# Designing a minibinder for a head-to-tail stopper

The target is a head-to-tail stopper from Actinomycetes, possibly a single domain of the protein. Its site combines strand residues, including a pair of alanines and a serine, with loops that carry hydrophobic, polar and charged side chains.

Target sequence: MRIDSPLPFHGNVVWLTREQGGRDTGPPPTPPDQDYAATGFVPPANATTGLASIVLRVQDRKAWRSPADAAWLVADNVPPHRVTDGDVIVLTEGRREVGYFHVEFVDPVV

The starting binder has 69 residues and faces the site with two helices.

Starting sequence: MRSEKELEDLVRAFIDQVKEDLANATTPAEAELIKQQIVNFLEDNADDYSGSEIVELAKVAQEAIDRLN

In silico complex, binder last:
Amino acid sequence: MRIDSPLPFHGNVVWLTREQGGRDTGPPPTPPDQDYAATGFVPPANATTGLASIVLRVQDRKAWRSPADAAWLVADNVPPHRVTDGDVIVLTEGRREVGYFHVEFVDPVV
Amino acid sequence: MRSEKELEDLVRAFIDQVKEDLANATTPAEAELIKQQIVNFLEDNADDYSGSEIVELAKVAQEAIDRLN
């Protein structure tokens, strides 16, 4: 499933290896016609104070590092979930940190 | 090192966030993507949750998809 809404966060995803605590099977093998869905938070918030569902559209789904576009799935871009240029979103699957999304820029609000 | 209590808090935060997002989802696509994150979680993390919690989350996600279609 791909979301129809715009993906306003633009940057790069970096996946953690199993040894670093990430996914056992490596980068998520999301089919090209689907978006990757997870949860995430933006430091200084953490998984208990600022967790929200996030969707990523990853350009190279086999790579450990890839350009990607992202959006909060349901949450608004306001505290505690506010994302601005240069932020890092910590990607999680349950209690496991699986990657980082490095935000290069966020689309302006119209 | 994360303590057992710290890990329990993370699991609770995940469950609570998924339930909140399902309640706030307004399209079938949003509900399907929340269901997909539960599936992704199950691949690597099922031992963190009881089987009944996982089944409950999957059912709530499927019910949201059915209502929004």
């Amino acid at each position: 499933m791909r979301i129809d809404s715009p993906l306003p966060f633009h940057g790069n995803v970096v996946w953690l290896t199993r040894e670093q605590g990430g996914r056992d099977t490596g980068p998520p093998p999301t089919p090209p016609d689907q978006d990757y869905a997870a949860t995430g938070f933006v430091p200084p918030a953490n998984a208990t104070t600022g967790l929200a569902s996030i969707v990523l559209r990853v350009q190279d789904r086999k790579a450990w590092r890839s350009p990607a576009d992202a959006a909060w799935l349901v949450a608004d871009n306001v505290p505690p979930h506010r994302v601005t240029d240069g932020d890092v979103i910590v990607l999680t699957e349950g209690r496991r940190e699986v990657g980082y999304f490095h935000v290069e820029f966020v689309d302006p609000v119209v | 090192m994360r303590s057992e209590k710290e890990l329990e808090d993370l699991v609770r935060a995940f469950i609570d966030q998924v339930k909140e997002d399902l309640a706030n989802a307004t399209t079938p696509a949003e509900a399907e993507l929340i269901k997909q994150q539960i599936v992704n979680f199950l691949e690597d993390n099922a031992d963190d949750y009881s089987g009944s919690e996982i089944v409950e989350l999957a059912k709530v996600a499927q019910e949201a998809i059915d209502r929004l279609n």

All structures and outcomes here are computed predictions, not experimental measurements. Each round alters the incumbent, the best design so far. Residues belong to the binder unless identified as the target's.

## The two helical faces

Round 1. Phe14 rests on target Thr39 and Gly94, and Glu30 on target Leu73. Can F14I with E30P be regarded as beneficial?

Result: No, the pair is predicted to be strongly detrimental, and no reliable pose emerges. Lost aromatic packing or proline's disturbance of helix 2 could be responsible.

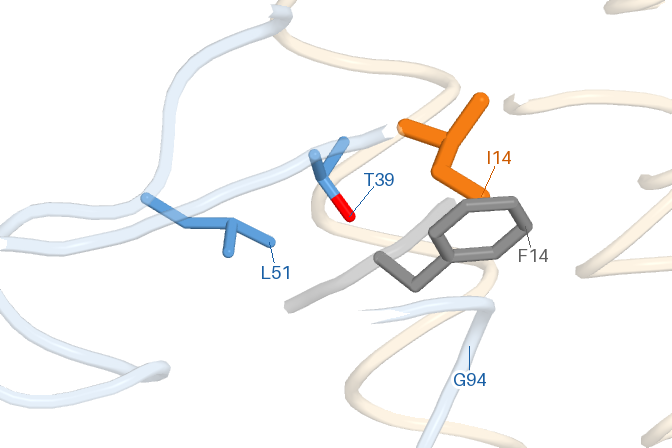
F14I, laid onto the incumbent's pose, with the old side chain gray, the new one orange, and target Thr39, Leu51 and Gly94 blue. Each close-up shows one of several predicted models, with close polar atoms joined by dashes; some don't hold up in repeat predictions, and the text doesn't count them.

Round 2. Asp21 hydrogen-bonds to target Ser53 and touches target Val74, while Gln36 grazes target Gln34 and Ala37. Is D21F with Q36F likely to harm binding?

Result: Yes, it is predicted to be very harmful. The binder cannot be placed confidently, perhaps because the rings add bulk and cannot replace polar bonds.

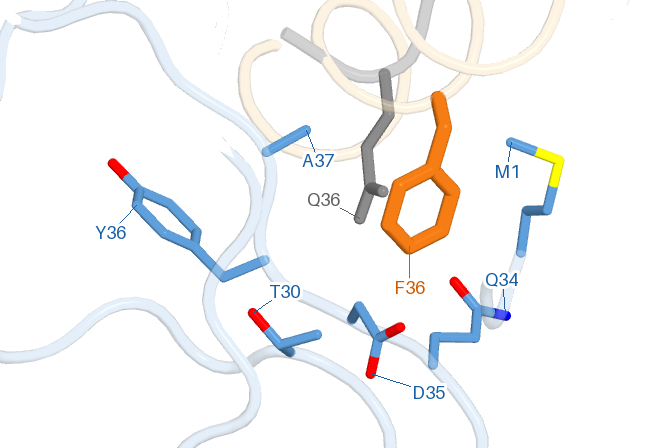
Q36F near target Met1, Gln34, Asp35 and Ala37.

Round 3. Gln37, in helix 2, lies against target Ala37 and Ala38 and hydrogen-bonds to target Ser53. What is the expected effect of Q37M?

Result: It is expected to enhance binding greatly, and Q37M joins the incumbent. Methionine touches all three residues without the hydrogen bond. A flexible, nonpolar chain probably suits these strand alanines better than an amide, which is costly to bury.

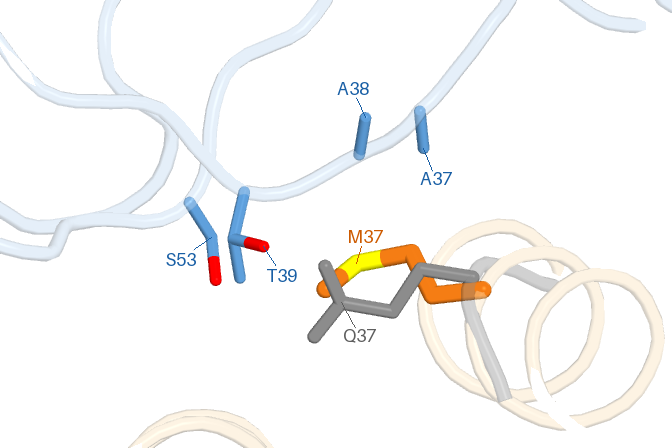
Q37M with target Ala37, Ala38 and Ser53.

Round 4. Asp21 now bonds to target Ser53 and touches target Leu73, and Pro28 meets target Met1. Is D21E with P28A better, worse or a tie?

Result: Far worse in the prediction. Glu21 bonds to target Ser53 and reaches target Val74, but Ala28 has no stable contact. The longer acid may shift the binder, or proline's packing may be missed.

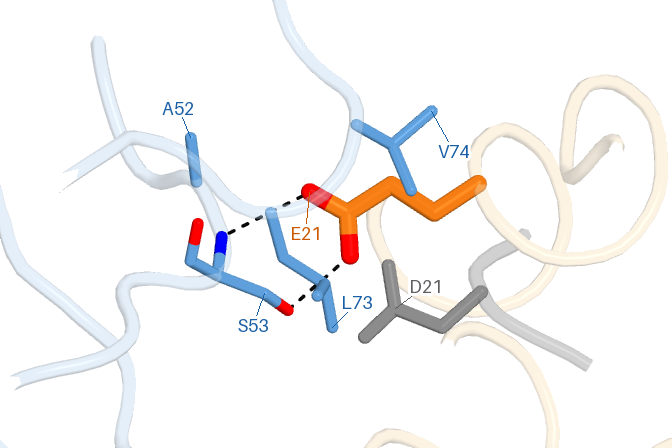
D21E with target Ser53, Leu73 and Val74.

## The target's Arg95 loop and central strands

Round 5. In helix 1, Leu7 lies against target Arg95, and Gln17 against target Thr39 and Ala52. Would L7I with Q17N benefit engagement?

Result: No, it is modelled as highly detrimental. Asn17 keeps target Ala52 and bonds to target Ser53. Ile7 still touches target Arg95, but Val11 no longer does, so packing there may have loosened.

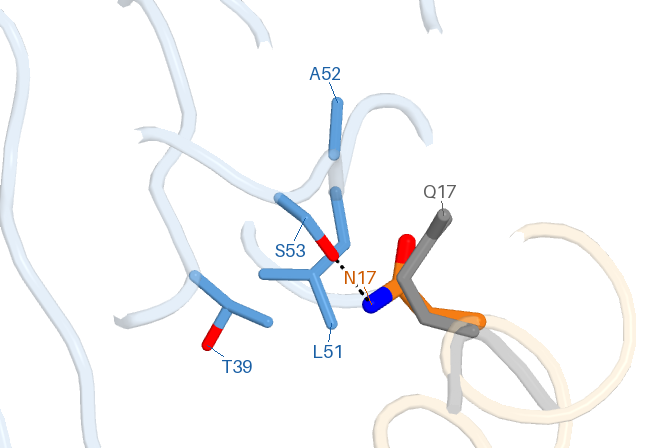
Q17N with target Thr39, Ala52 and Ser53.

Round 6. Leu7 contacts target Arg95, while Asn40 skims target Arg23, Tyr36, Ala37 and Glu93. Is L7I with N40Q likely to be harmful?

Result: Yes, a large loss is predicted. Gln40 makes the same faint contacts, and Val11 again leaves target Arg95. The shared L7I is a suspect, though neither round isolates it.

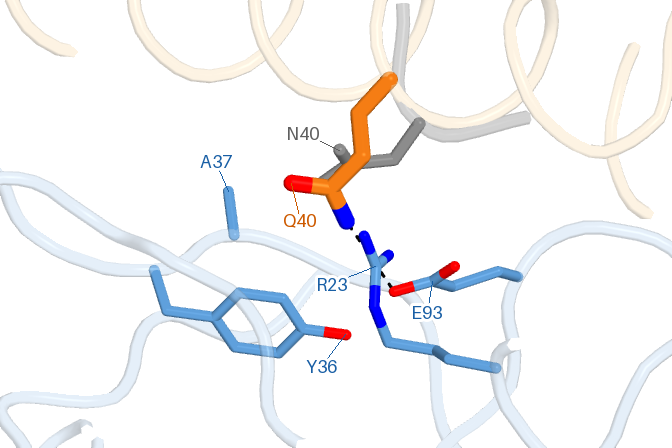
N40Q with target Arg23, Tyr36, Ala37 and Glu93.

Round 7. Phe14 covers target Thr39 and Gly94, and Ala29 meets target Met1 and Ile3. What should F14I with A29T do to binding?

Result: It is expected to diminish binding sharply. Ile14 retains only target Gly94, and Thr29 only target Met1. Isoleucine probably lacks the ring's reach, and both new residues are beta-branched, which helices tend to disfavor.

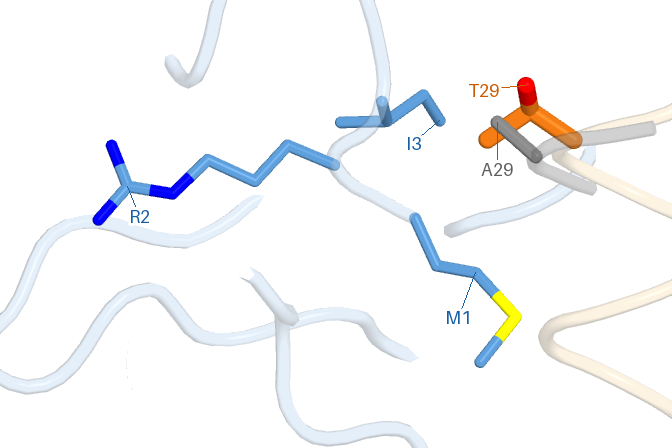
A29T with target Met1, Arg2 and Ile3.

Round 8. Gln17 touches target Thr39 and Ala52, while Val39 has no lasting target contact. Does Q17N with V39K rate as better, worse or a tie?

Result: A predicted tie, so the incumbent stays. Asn17 bonds to target Ser53 and Asn77, and Lys39 remains clear of the target. Asparagine seems tolerable, which further implicates L7I in round 5.

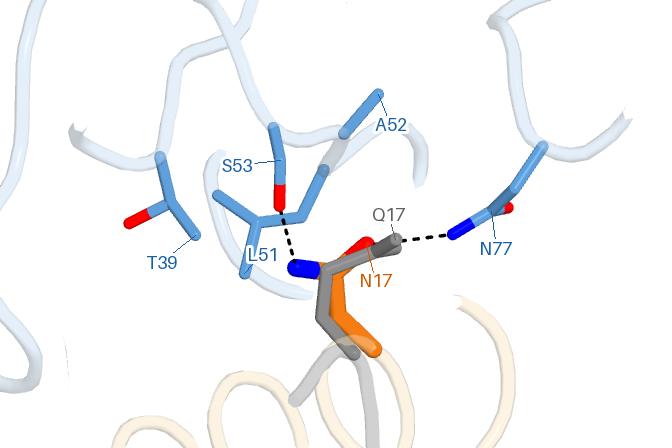
Q17N with target Ala52, Ser53 and Asn77.

Round 9. Ala13 brushes target Ala47 and Leu51, and Asn40 lightly meets target Arg23, Tyr36, Ala37 and Glu93. Can A13K with N40G be considered beneficial?

Result: Yes, it is predicted to be beneficial, and both substitutions are kept. Lys13 lies against target Thr48 and Leu51, while Gly40 makes no stable contact. Added packing or the removal of a poorly engaged amide could explain the gain.

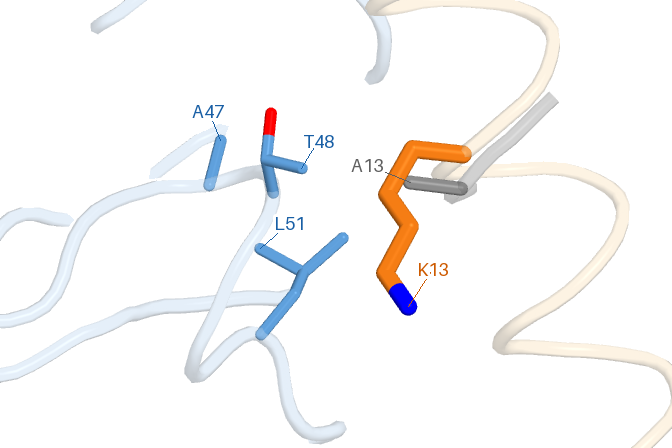
A13K with target Ala47, Thr48 and Leu51.

## Packing from the target's Met1 to its Arg95

Round 10. Ala25, between the helices, grazes target Val74, and Ala29 rests on target Met1. Is A25V with A29G likely to hurt binding?

Result: Yes, the predicted harm is large. Val25 has no lasting contact, and Gly29 scarcely reaches target Met1. Losing the methyl group at 29 may cost both packing and helix stability, though valine could also contribute.

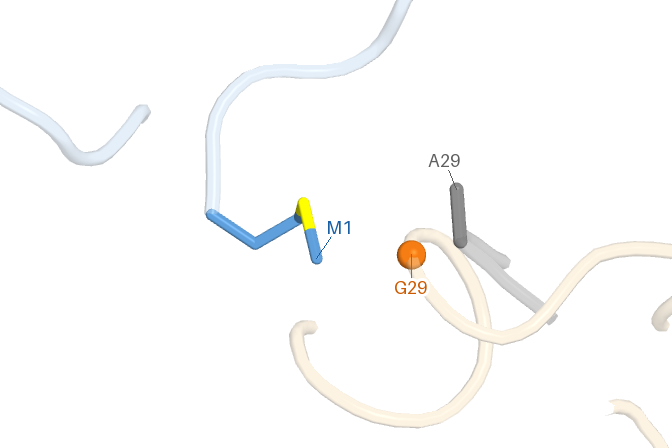
A29G beside target Met1.

Round 11. Leu7 sits against target Arg95. What is the expected effect of L7I alone?

Result: It is expected to diminish binding greatly. Ile7 keeps the contact, but Val11 loses target Arg95, as in both earlier L7I variants. Branching nearer the backbone probably disturbs how these side chains fit around the arginine.

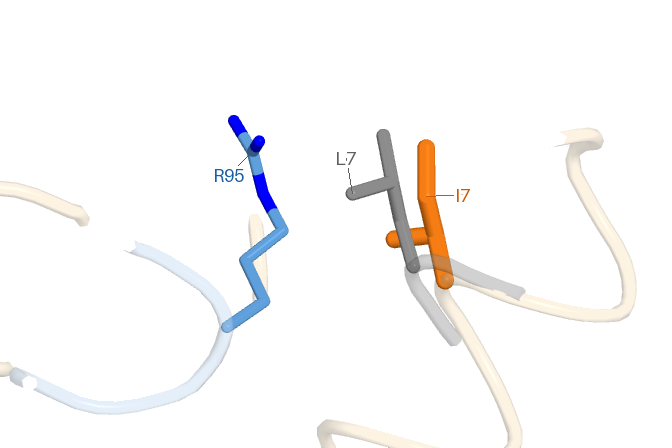
L7I beside target Arg95.

Round 12. Phe41, in helix 2, contacts target Ala38 and Glu93. Which tag fits F41Y: better, worse or tie?

Result: Worse, by a wide computed margin. Tyr41 keeps target Glu93 and bonds to the backbone of target Ala37, but leaves target Ala38. Leu33 also loses target Ile3 and Leu73, suggesting that accommodating the hydroxyl shifts the helix.

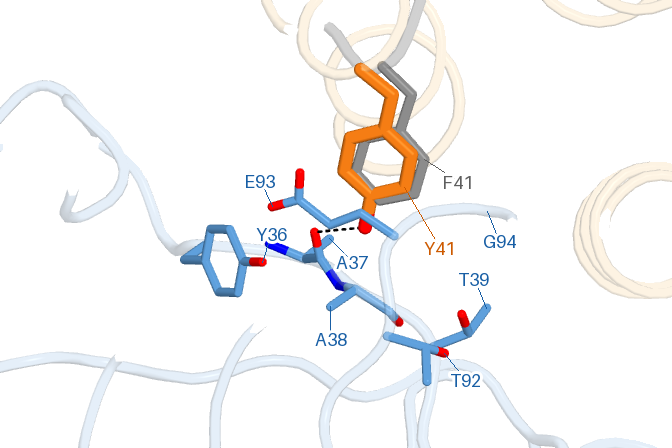
F41Y with target Ala37, Ala38 and Glu93.

## Helix 1 and the target's polar loops

Round 13. Gln17 now touches target Leu51 and Ala52, while Glu20 has no stable target partner. Is Q17N with E20K beneficial for engagement?

Result: Yes, a benefit is predicted, and both enter the incumbent. Asn17 bonds to target Ser53 and Asn77. That target asparagine also touches Lys20 and bonds to Asp21, while Asn24 reaches target Asp76. Since Q17N only tied in round 8, the gain may depend on Lys20, whose charge could suit the nearby target Asp76.

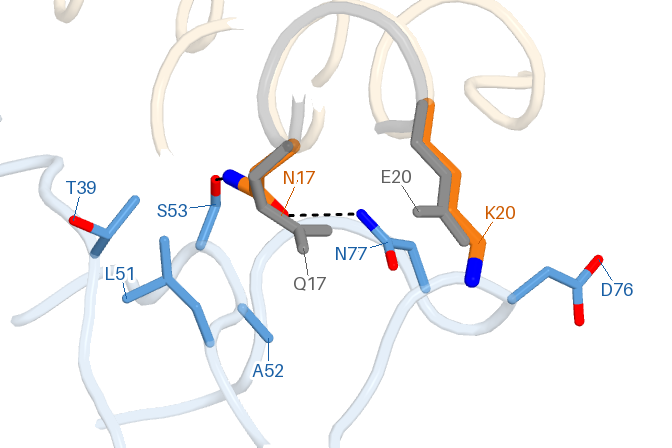
Q17N and E20K with target Ser53, Asp76 and Asn77.

Round 14. Lys13 leans on target Thr48. Is the reversion K13A likely to be harmful?

Result: No, it is predicted to be neutral, and the incumbent keeps Lys13. Alanine touches target Thr48 too. This suggests that N40G supplied the gain in round 9, although the background has since changed.

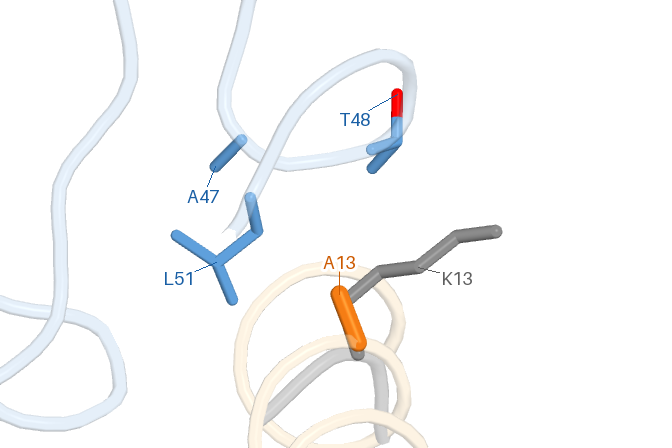
K13A with target Ala47, Thr48 and Leu51.

## The flanks of helix 2

Round 15. Glu30 skims target Leu73, Val74 and Ala75, and Gly40 has no persistent contact. What effect is expected from E30Q with G40Q?

Result: Binding is expected to diminish markedly. Gln30 bonds to the backbone of target Leu73, and Gln40 grazes target Arg23 and Glu93. Gln36 loses its bonds to the backbone of target Met1 and Asp35, possibly because the helix is displaced.

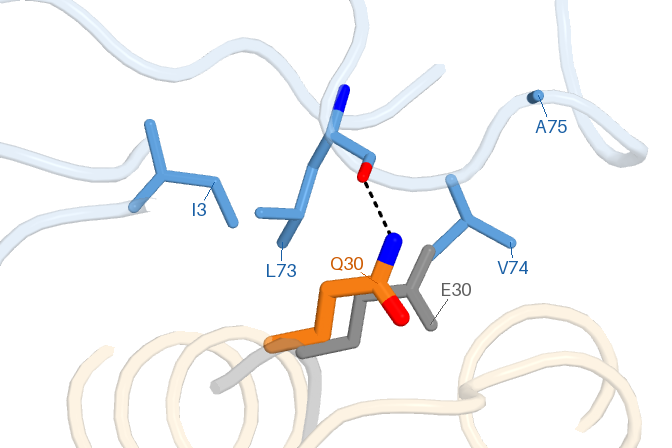
E30Q with target Leu73, Val74 and Ala75.

Round 16. Neither Asp9, in helix 1, nor Gly40 steadily touches the target. Is D9E with G40Q better, worse or a tie?

Result: Much worse, as modelled. Glu9 reaches target Thr48 and Gln40 meets target Glu93, while Asn45 stops packing against target Arg96. These contacts hardly explain the drop, but two losses sharing G40Q suggest that bulk at 40 is unwelcome.

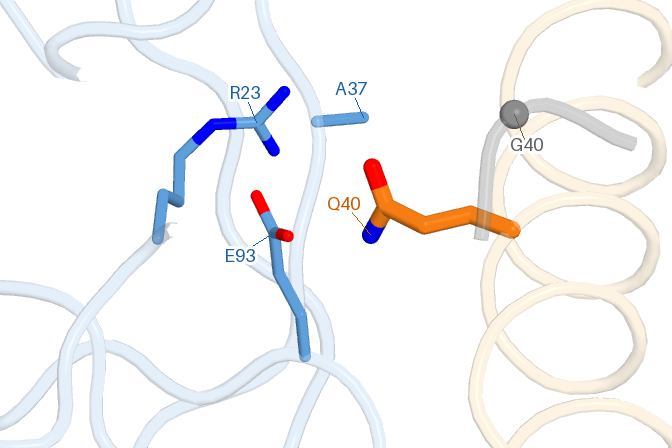
G40Q with target Arg23, Ala37 and Glu93.

## The whole interface

The best design comes from round 13 and carries A13K, Q17N, E20K, Q37M and N40G. It is predicted to bind far better than the start, with a confidently modelled interface.

Final sequence: MRSEKELEDLVRKFIDNVKKDLANATTPAEAELIKQMIVGFLEDNADDYSGSEIVELAKVAQEAIDRLN

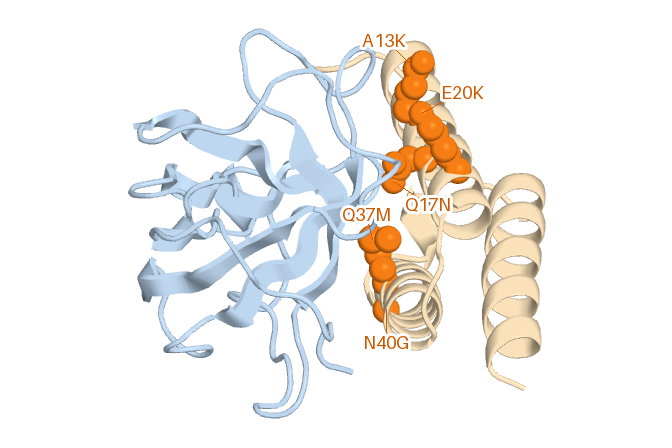
The final complex, with the target pale blue, the binder pale orange and side chains that differ from the start as orange spheres.

The predictions favor a nonpolar center. The clearest gain is methionine at 37, over target Ala37 and Ala38. Nearby, Phe41 meets target Ala38 and Glu93, and Phe14 spans target Thr39 and Gly94. At one end, Leu7, Leu10 and Val11 surround target Arg95 while Asp48 pairs with its charge. At the other, Ala29 and Leu33 cover target Met1.

They also favor a polar group of Asn17, Lys20 and Asp21 facing target Ser53 and Asn77, and probably glycine at 40. Position 13 accepts alanine or lysine.

The predictions argue most directly against isoleucine at 7 and tyrosine at 41. Paired substitutions also caution against isoleucine at 14, larger residues at 21, threonine or glycine at 29, and glutamine at 40. At this site, the fit of a side chain appears to matter more than an extra hydrogen bond.